# Mutating a nanobody against a luciferase-like domain-containing protein

The target was a luciferase-like domain-containing protein from Chloroflexota.

Target sequence: MAYLAGITDQIKLVTSVMIIPYRNPILTAKMLSTLDMLSKGRLILGAGVGWMEEEFELLDTEPFAERGAVTNEYLRAFIELWTSDNPTFEGKYVNFSDITFLPKPVQKPHPPIWIGGQSKPAIRRAAQIGNAWHPVGAIPAAPLEPEELAENLALLHDYAEKAGRDPSQIQVSVKAPLYDSNNSDGSRRRFTGSPDEVRQDVQTYADVGVTHLIFDFRTADPHQTEDRMAQFSEEVMAVT

Starting nanobody, numbered sequentially along the chain: EVQLVESGGGLVQAGGSLRLSCVASGISVSISLLAWYRQPPGNERDWVATILLGLINYADSVKGRFTVSRDNAKNTLYLQMNSLEPEDTATYYCWDIDNDIWGQGTLVTVSS

The two are predicted to dock like this:
């Protein structure tokens, strides 16, 4: 991440996703504000709660069962550290009083926080704490179908309105499957197939309320990855 | 357990002021996502204001007249209501959004 921040000027840099309970929250906040500074305000925090209990035990974290509550508190600690001149925080897991925290992020009030996950608690977290909902699942990593997505967006908006937030200001970021991949039965995945099929999926998801699409062009060969991105640009983006 | 206790309601003439209090236990008002709601007679609860850390949002109908504040030492959330109008008549509630816990409410009546 830091290398890409130093050598790029325009592209946004997203952690997709950082498992929030895994690391010391004060150190994490400092690393993230430093990355925002190095990138000149292009950092996006993609945040997740984690799902592998063994990793929690190996990393000597707070209890796995509490990971949702820990994530909520850590994210609030980040916001306090990034935005307050004299950060003070009295929580169950995190405590600090009148400390000096520098650097502050370039982005104001803070870098955007994208909440990962498709569960009801993740949707609630996105609506109450986050700047975007980033519905990525553990396995398989396929985007929600439009009907299910619309239902979950209605829930997101209800939570946001009840918390006094404008639902239209909460972004919705969907991750496409690996480009040119198929389901295990050989059928087409969303955002794959012919350019016309991909463009139709883009329009269908935009109509539901998606504001950001993330495509995955990864291969074992960087040149092939570049070729896939160039082909997508010419055949899908230039025509739409 | 989380408990919220509102107080400070009463009868006031139009143009007057009141300060409502919400004393919390089982949470810290300094870091919690908290809101003020109000329920006019015969109507549903309406959002008034929300506070999280240093961020406070107000409903348009109260912006500029109502102010939310906290006293962390007393673990208390406040709603200062100025320039009160008869349409501000309602039972006012504080809400701990994190735990979905409401206070019992305090009645405010604004006479014309």
């Amino acid at each position: 991440m830091a290398y890409l921040a130093g050598i790029t000027d325009q592209i946004k840099l997203v952690t997709s996703v950082m498992i929030i309970p895994y690391r010391n929250p004060i150190l994490t906040a400092k690393m993230l504000s430093t990355l925002d500074m190095l990138s000149k305000g292009r950092l996006i925090l993609g945040a997740g709660v984690g799902w592998m209990e063994e990793e929690f035990e190996l990393l000597d974290t707070e209890p796995f069962a509490e990971r949702g509550a820990v994530t909520n508190e850590y994210l609030r600690a980040f916001i306090e550290l990034w935005t307050s001149d004299n950060p003070t925080f009295e929580g169950k897991y995190v405590n600090f009083s009148d400390i000096t925290f520098l650097p502050k992020p370039v982005q104001k009030p803070h870098p955007p926080i994208w909440i990962g996950g498709q569960s009801k608690p993740a949707i609630r977290r996105a609506a109450q704490i986050g700047n975007a909902w980033h519905p990525v699942g553990a396995i398989p990593a396929a985007p929600l179908e439009p009907e299910e997505l619309a239902e979950n967006l209605a829930l997101l908006h209800d939570y946001a309105e009840k918390a006094g937030r404008d639902p239209s200001q909460i972004q919705v970021s969907v991750k496409a499957p690996l480009y040119d991949s198929n389901n295990s039965d050989g059928s087409r995945r969303r955002f794959t197939g012919s350019p016309d099929e991909v463009r139709q999926d883009v329009q269908t998801y935009a109509d539901v309320g998606v504001t950001h699409l993330i495509f995955d062009f990864r291969t074992a060969d960087p040149h092939q990855t570049e070729d896939r991105m160039a082909q997508f640009s010419e055949e899908v983006m230039a025509v739409t | 357990e989380v408990q919220l206790v509102e107080s400070g309601g009463g009868l006031v003439q139009a143009g007057g002021s009141l300060r409502l209090s919400c004393v919390a236990s089982g949470i810290s008002v300094s870091i919690s996502l908290l809101a003020w709601y109000r329920q006019p007679p015969g109507n549903e609860r309406d959002w008034v204001a929300t506070i999280l850390l240093g961020l406070i949002n107000y409903a348009d109908s109260v912006k500029g007249r109502f102010t939310v504040s906290r006293d962390n030492a007393k673990n208390t959330l406040y709603l200062q209501m100025n320039s009160l109008e008869p349409e501000d008549t309602a039972t006012y509630y504080c809400w701990d959004i994190d735990n979905d816990i409401w206070g019992q409410g305090t009645l405010v009546t604004v006479s014309s």

All structures and changes in binding described here were predicted by computation, and none was observed experimentally.

## Trial 1

Mutating the nanobody's Ile31 to Ala and Asp100 to Gly was expected to reduce affinity sharply relative to the starting design, which remained the reference. In CDR1, Ile31 had rested against target Phe89 and hydrogen-bonded through its backbone to target Arg76, while Asp100 in CDR3 had no lasting contact. The variant could not be placed reliably on the target. Alanine may have been too short to cover the aromatic ring, or glycine may have loosened CDR3.

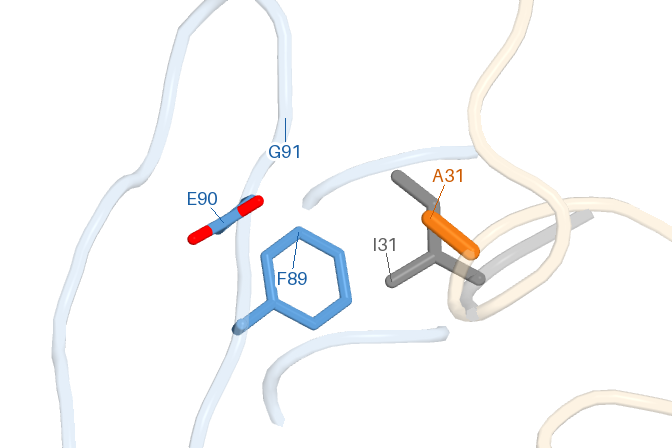
Ile31 to Ala, overlaid on the reference pose, with the old side chain gray, the new one orange and target Phe89, Glu90 and Gly91 blue. Throughout, dashed lines are the polar contacts of just the one model drawn; a bond that most other predictions lack is treated as absent in the text.

## Trial 2

Two CDR3 mutations, Trp95 to Gln and Asn99 to Asp, were predicted to reduce affinity greatly. Trp95 had lain against target Lys162, whereas Asn99 had no consistent partner. No dependable complex emerged, perhaps because glutamine lacks the broad face that an indole offers a lysine side chain.

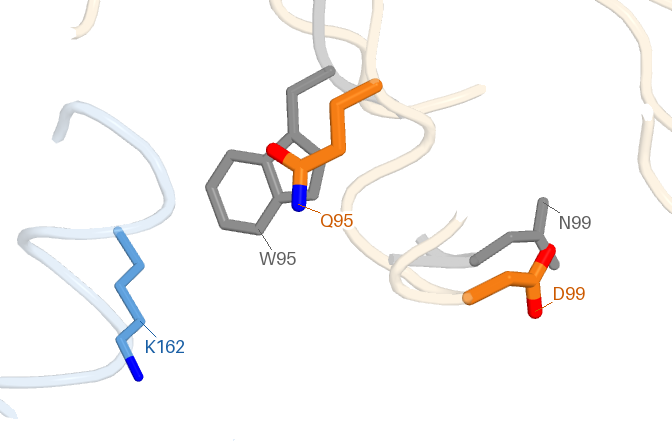
Trp95 to Gln and Asn99 to Asp, shown with target Lys162.

## Trial 3

In CDR2, Thr50 to Asp with Leu52 to Met brought a large expected reduction in affinity. Thr50 had touched target Ala163 and hydrogen-bonded to its backbone, and Leu52 had leaned on target Arg76. The new contacts were uncertain, but a carboxylate would probably be costly to desolvate where a small neutral hydroxyl had fitted.

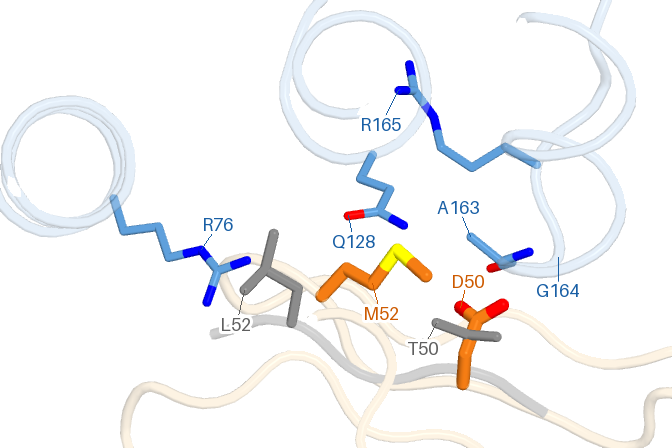
Thr50 to Asp and Leu52 to Met, overlaid on the reference pose near target Arg76, Gln128 and Ala163.

## Trial 4

Pairing Leu53 to Tyr in CDR2 with Trp95 to Glu was expected to reduce affinity markedly. Leu53 had nestled against target Arg76 and Ile79, where tyrosine may have been too bulky. Glutamate might in principle have paired with target Lys162, but the variant found no convincing binding mode, hinting that opposite charge could not stand in for the tryptophan's surface.

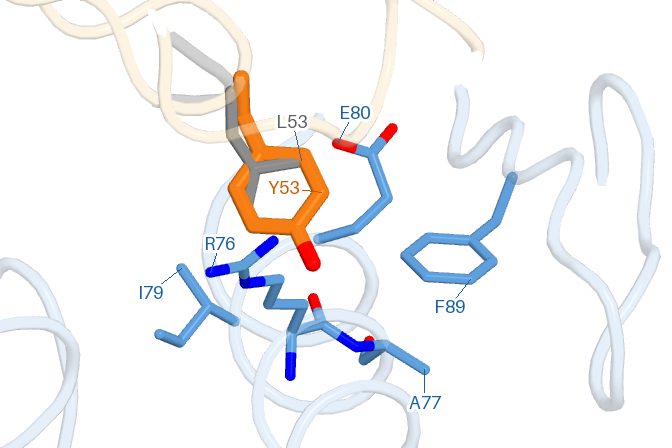
Leu53 to Tyr, overlaid on the reference pose beside target Arg76, Ile79 and Glu80.

## Trial 5

With Ile31 to Leu and Ile97 to Trp, predicted affinity fell steeply. Ile97 in CDR3 had contacted target Ala163 and made a backbone hydrogen bond to target Arg124. Tryptophan could have displaced that backbone, and leucine's different branching could have spoiled the fit to target Phe89. Without a trustworthy structure, both explanations remained conjecture.

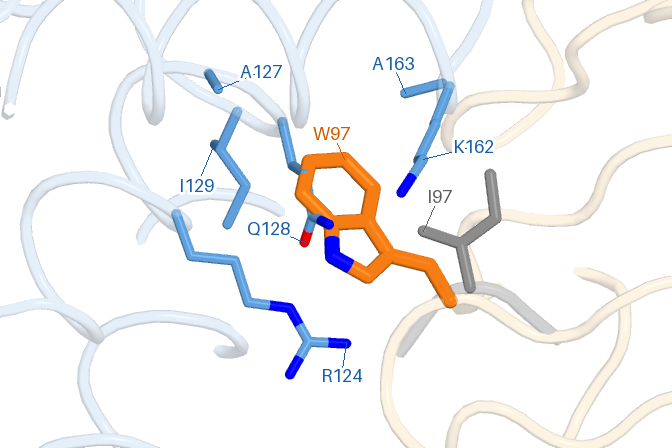
Ile97 to Trp, overlaid on the reference pose among target Arg124, Gln128 and Ala163.

## Trial 6

Trp95 to Tyr and Asp98 to Ser were together expected to reduce affinity substantially. Asp98 in CDR3 had formed a salt bridge with target Arg76 and a backbone hydrogen bond to target Arg124. The variant's position was unresolved, but serine could not supply the charge, and tyrosine offered target Lys162 a smaller ring. Either loss might have been responsible.

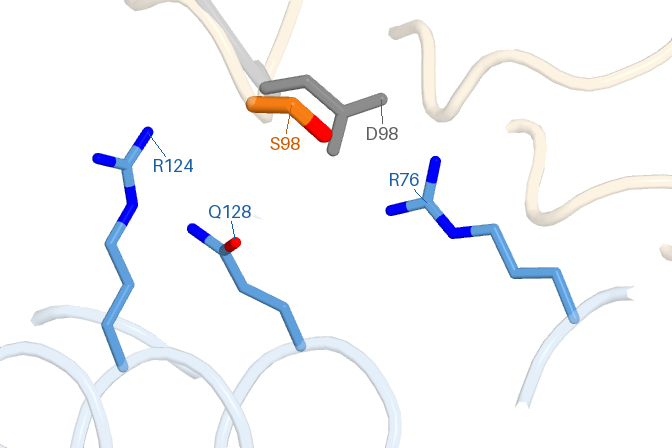
Asp98 to Ser, overlaid on the reference pose with target Arg76, Arg124 and Gln128.

## Trial 7

The adjacent CDR1 mutations Ile31 to Asn and Ser32 to Thr were predicted to reduce affinity severely. Ser32 had only grazed target Arg76, so the likelier cause was a polar amide replacing the hydrocarbon beside target Phe89, although no reliable complex was available to support this. Three different replacements for Ile31 had now fared poorly, each alongside a second mutation.

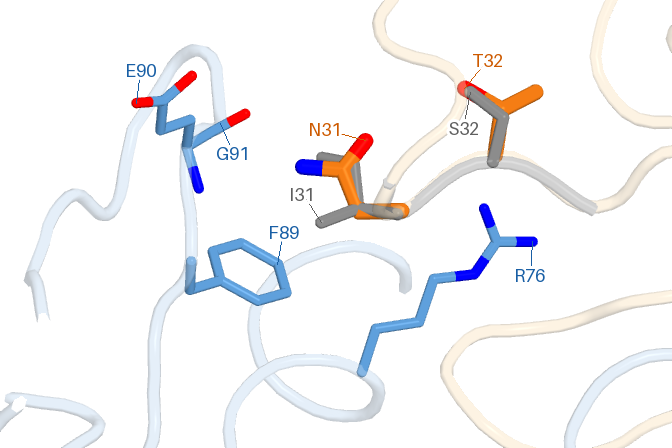
Ile31 to Asn and Ser32 to Thr, overlaid on the reference pose near target Arg76 and Phe89.

## Trial 8

Changing Leu33 to Pro in CDR1 and Leu52 to Trp was expected to reduce affinity by a wide margin. The leucines had met target Gln128 and Arg76, respectively, and their replacements could not be located with confidence. Proline may have distorted the backbone, while tryptophan may have crowded the arginine.

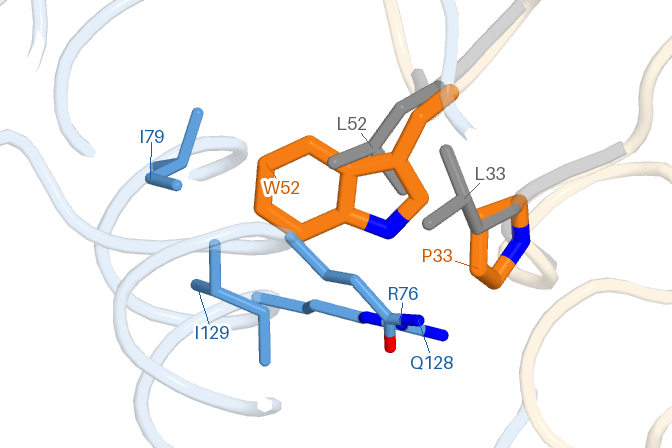
Leu33 to Pro and Leu52 to Trp, overlaid on the reference pose with target Arg76, Ile79, Gln128 and Ile129.

## Trial 9

Ser30 to Gln and Leu33 to Met, both in CDR1, were expected to enhance affinity greatly. Ser30 had lacked a stable contact, but Gln30 hydrogen-bonded to the backbone of target Thr88, presumably thanks to its longer reach. Met33 kept the contact with target Gln128, where its flexible chain may have settled more comfortably. Their contributions could not be separated, and both were carried forward in the new reference.

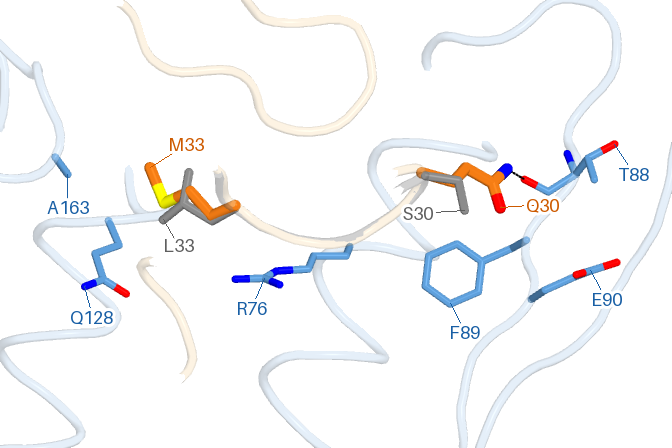
Ser30 to Gln and Leu33 to Met, shown with target Thr88, Phe89, Glu90 and Gln128.

## Trial 10

Against this reference, Leu52 to Trp with Ile97 to Val gave a large predicted reduction in affinity. Leu52 had been tucked against target Arg76 and Ile129, and Ile97 against target Gln128 and Ala163. The variant had no well-defined placement, plausibly because tryptophan overfilled one site or valine underfilled the other.

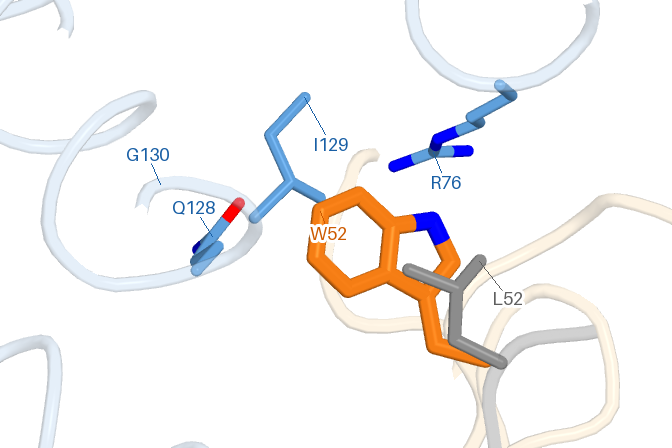
Leu52 to Trp, overlaid on the reference pose beside target Arg76, Gln128 and Ile129.

## Trial 11

Thr50 to Phe combined with Ile97 to Asn was expected to reduce affinity strongly. Both original residues had contacted target Ala163, but the nanobody now docked differently. Phe50 lay against target Ser194, Pro195 and Val198, and Asn97 hydrogen-bonded to target Arg199. The move suggested that the original site could not accommodate this pair, and that the new contacts were poor compensation.

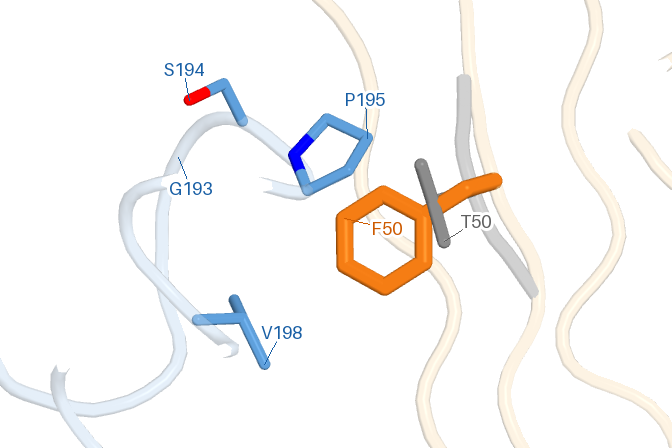
Thr50 to Phe, with the reference nanobody overlaid on the new pose near target Ser194, Pro195 and Val198.

## Trial 12

After the mutations Gln30 to Phe and Ile97 to Ser, expected affinity was much reduced. The geometry was uncertain, but a phenylalanine side chain could not reproduce the hydrogen bond to target Thr88, and serine offered little nonpolar surface to target Gln128 and Ala163. Larger, smaller and polar substitutes for Ile97 had all appeared in unfavorable pairs, suggesting a need for its particular shape.

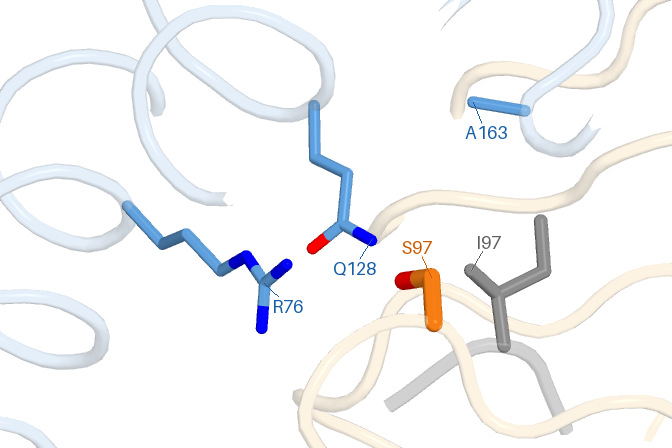
Ile97 to Ser, shown with target Arg76, Gln128 and Ala163.

## Trial 13

Mutating Ser28 to Thr in CDR1 and Gly54 to Arg in CDR2 was expected to enhance affinity. Residue 28 merely brushed target Glu90 before and after. Gly54 had made no persistent contact, whereas Arg54 formed a salt bridge with target Glu80 and rested on target Ser84. A long cationic side chain reaching an acidic neighbor seemed the likelier explanation, though it was not tested alone. Both mutations joined the reference.

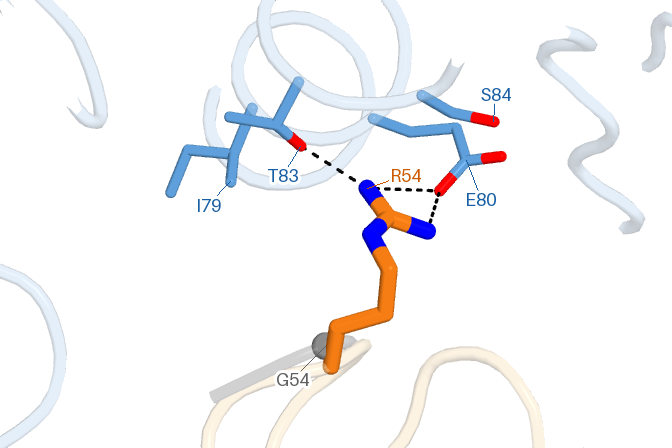
Gly54 to Arg, shown with target Ile79, Glu80, Thr83 and Ser84.

## Trial 14

Gln30 to Leu with Ser32 to Thr was predicted to reduce affinity sharply. In the current reference, Gln30 hydrogen-bonded to the backbones of target Thr88 and Glu90, while Ser32 still only skimmed target Arg76. No credible complex was obtained, consistent with a need for the amide at position 30, although the threonine had also been present in trial 7 and could have contributed.

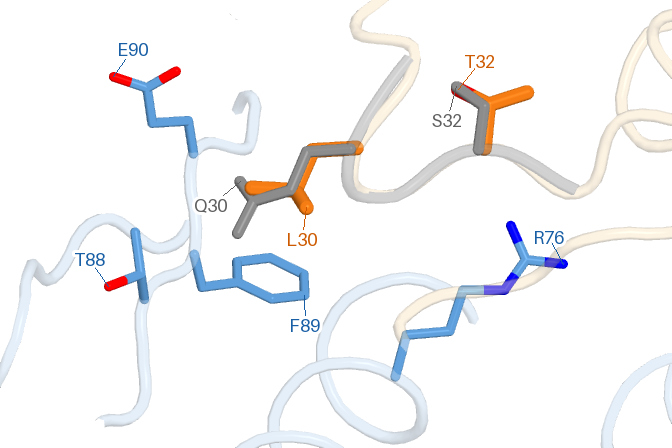
Gln30 to Leu and Ser32 to Thr, shown with target Arg76, Thr88 and Glu90.

## Trial 15

For Leu53 to Tyr together with Arg54 to Leu, the expectation was a large reduction in affinity, and the reference was kept. The binding mode was unclear, but leucine could not maintain the salt bridge to target Glu80. As in trial 4, tyrosine may also have fitted poorly against target Arg76 and Ile79.

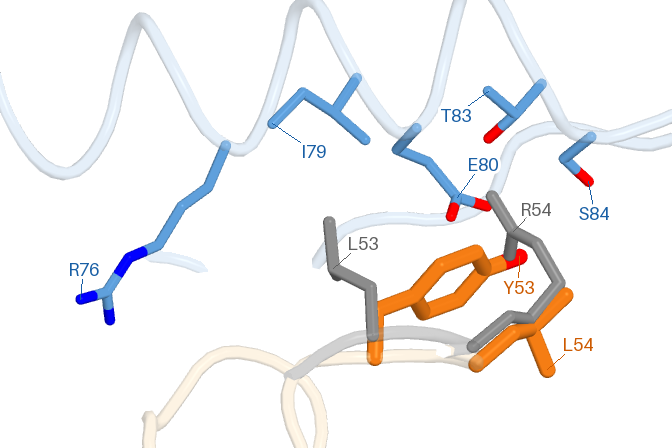
Leu53 to Tyr and Arg54 to Leu, overlaid on the reference pose near target Arg76, Ile79, Glu80 and Ser84.

## The final design and what the predictions favored

The best design came from trial 13 and carried Ser28 to Thr, Ser30 to Gln, Leu33 to Met and Gly54 to Arg. Its interface was modelled with confidence, and its expected affinity was greatly enhanced over the start.

Final sequence: EVQLVESGGGLVQAGGSLRLSCVASGITVQISMLAWYRQPPGNERDWVATILLRLINYADSVKGRFTVSRDNAKNTLYLQMNSLEPEDTATYYCWDIDNDIWGQGTLVTVSS

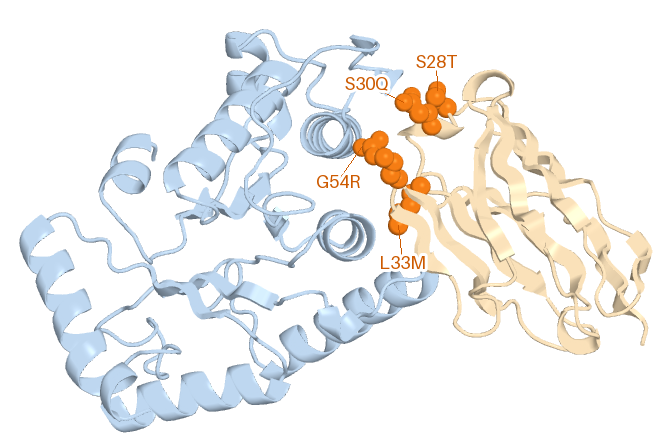
The whole final complex, with the target pale blue, the nanobody pale orange and the side chains that differ from the start as orange spheres.

The predictions favored a binder that surrounded target Arg76, with a backbone hydrogen bond from Ile31, aliphatic packing from Leu52 and Leu53, and a negative charge from Asp98. They also favored nonpolar side chains of suitable shape: Ile31 on target Phe89, Met33 and Ile97 on target Gln128, and the large ring of Trp95 on target Lys162. The small, polar Thr50 and framework Tyr37 bonded to the target backbone at Ala163 and Lys162, respectively, and framework Trp47 covered target Gly164. Neither framework residue was varied.

The predicted gains came with long polar side chains at previously unengaged binder positions: glutamine at 30 for the target's strand backbone, and arginine at 54 for its helical Glu80. The predictions argued against removing those groups or the charge at 98, putting aromatic bulk at 50, 52, 53 or 97, introducing acids at 50 or 95 or proline at 33, and replacing the isoleucines at 31 and 97. Because every trial changed a pair of residues, each of these single-position preferences remained an inference.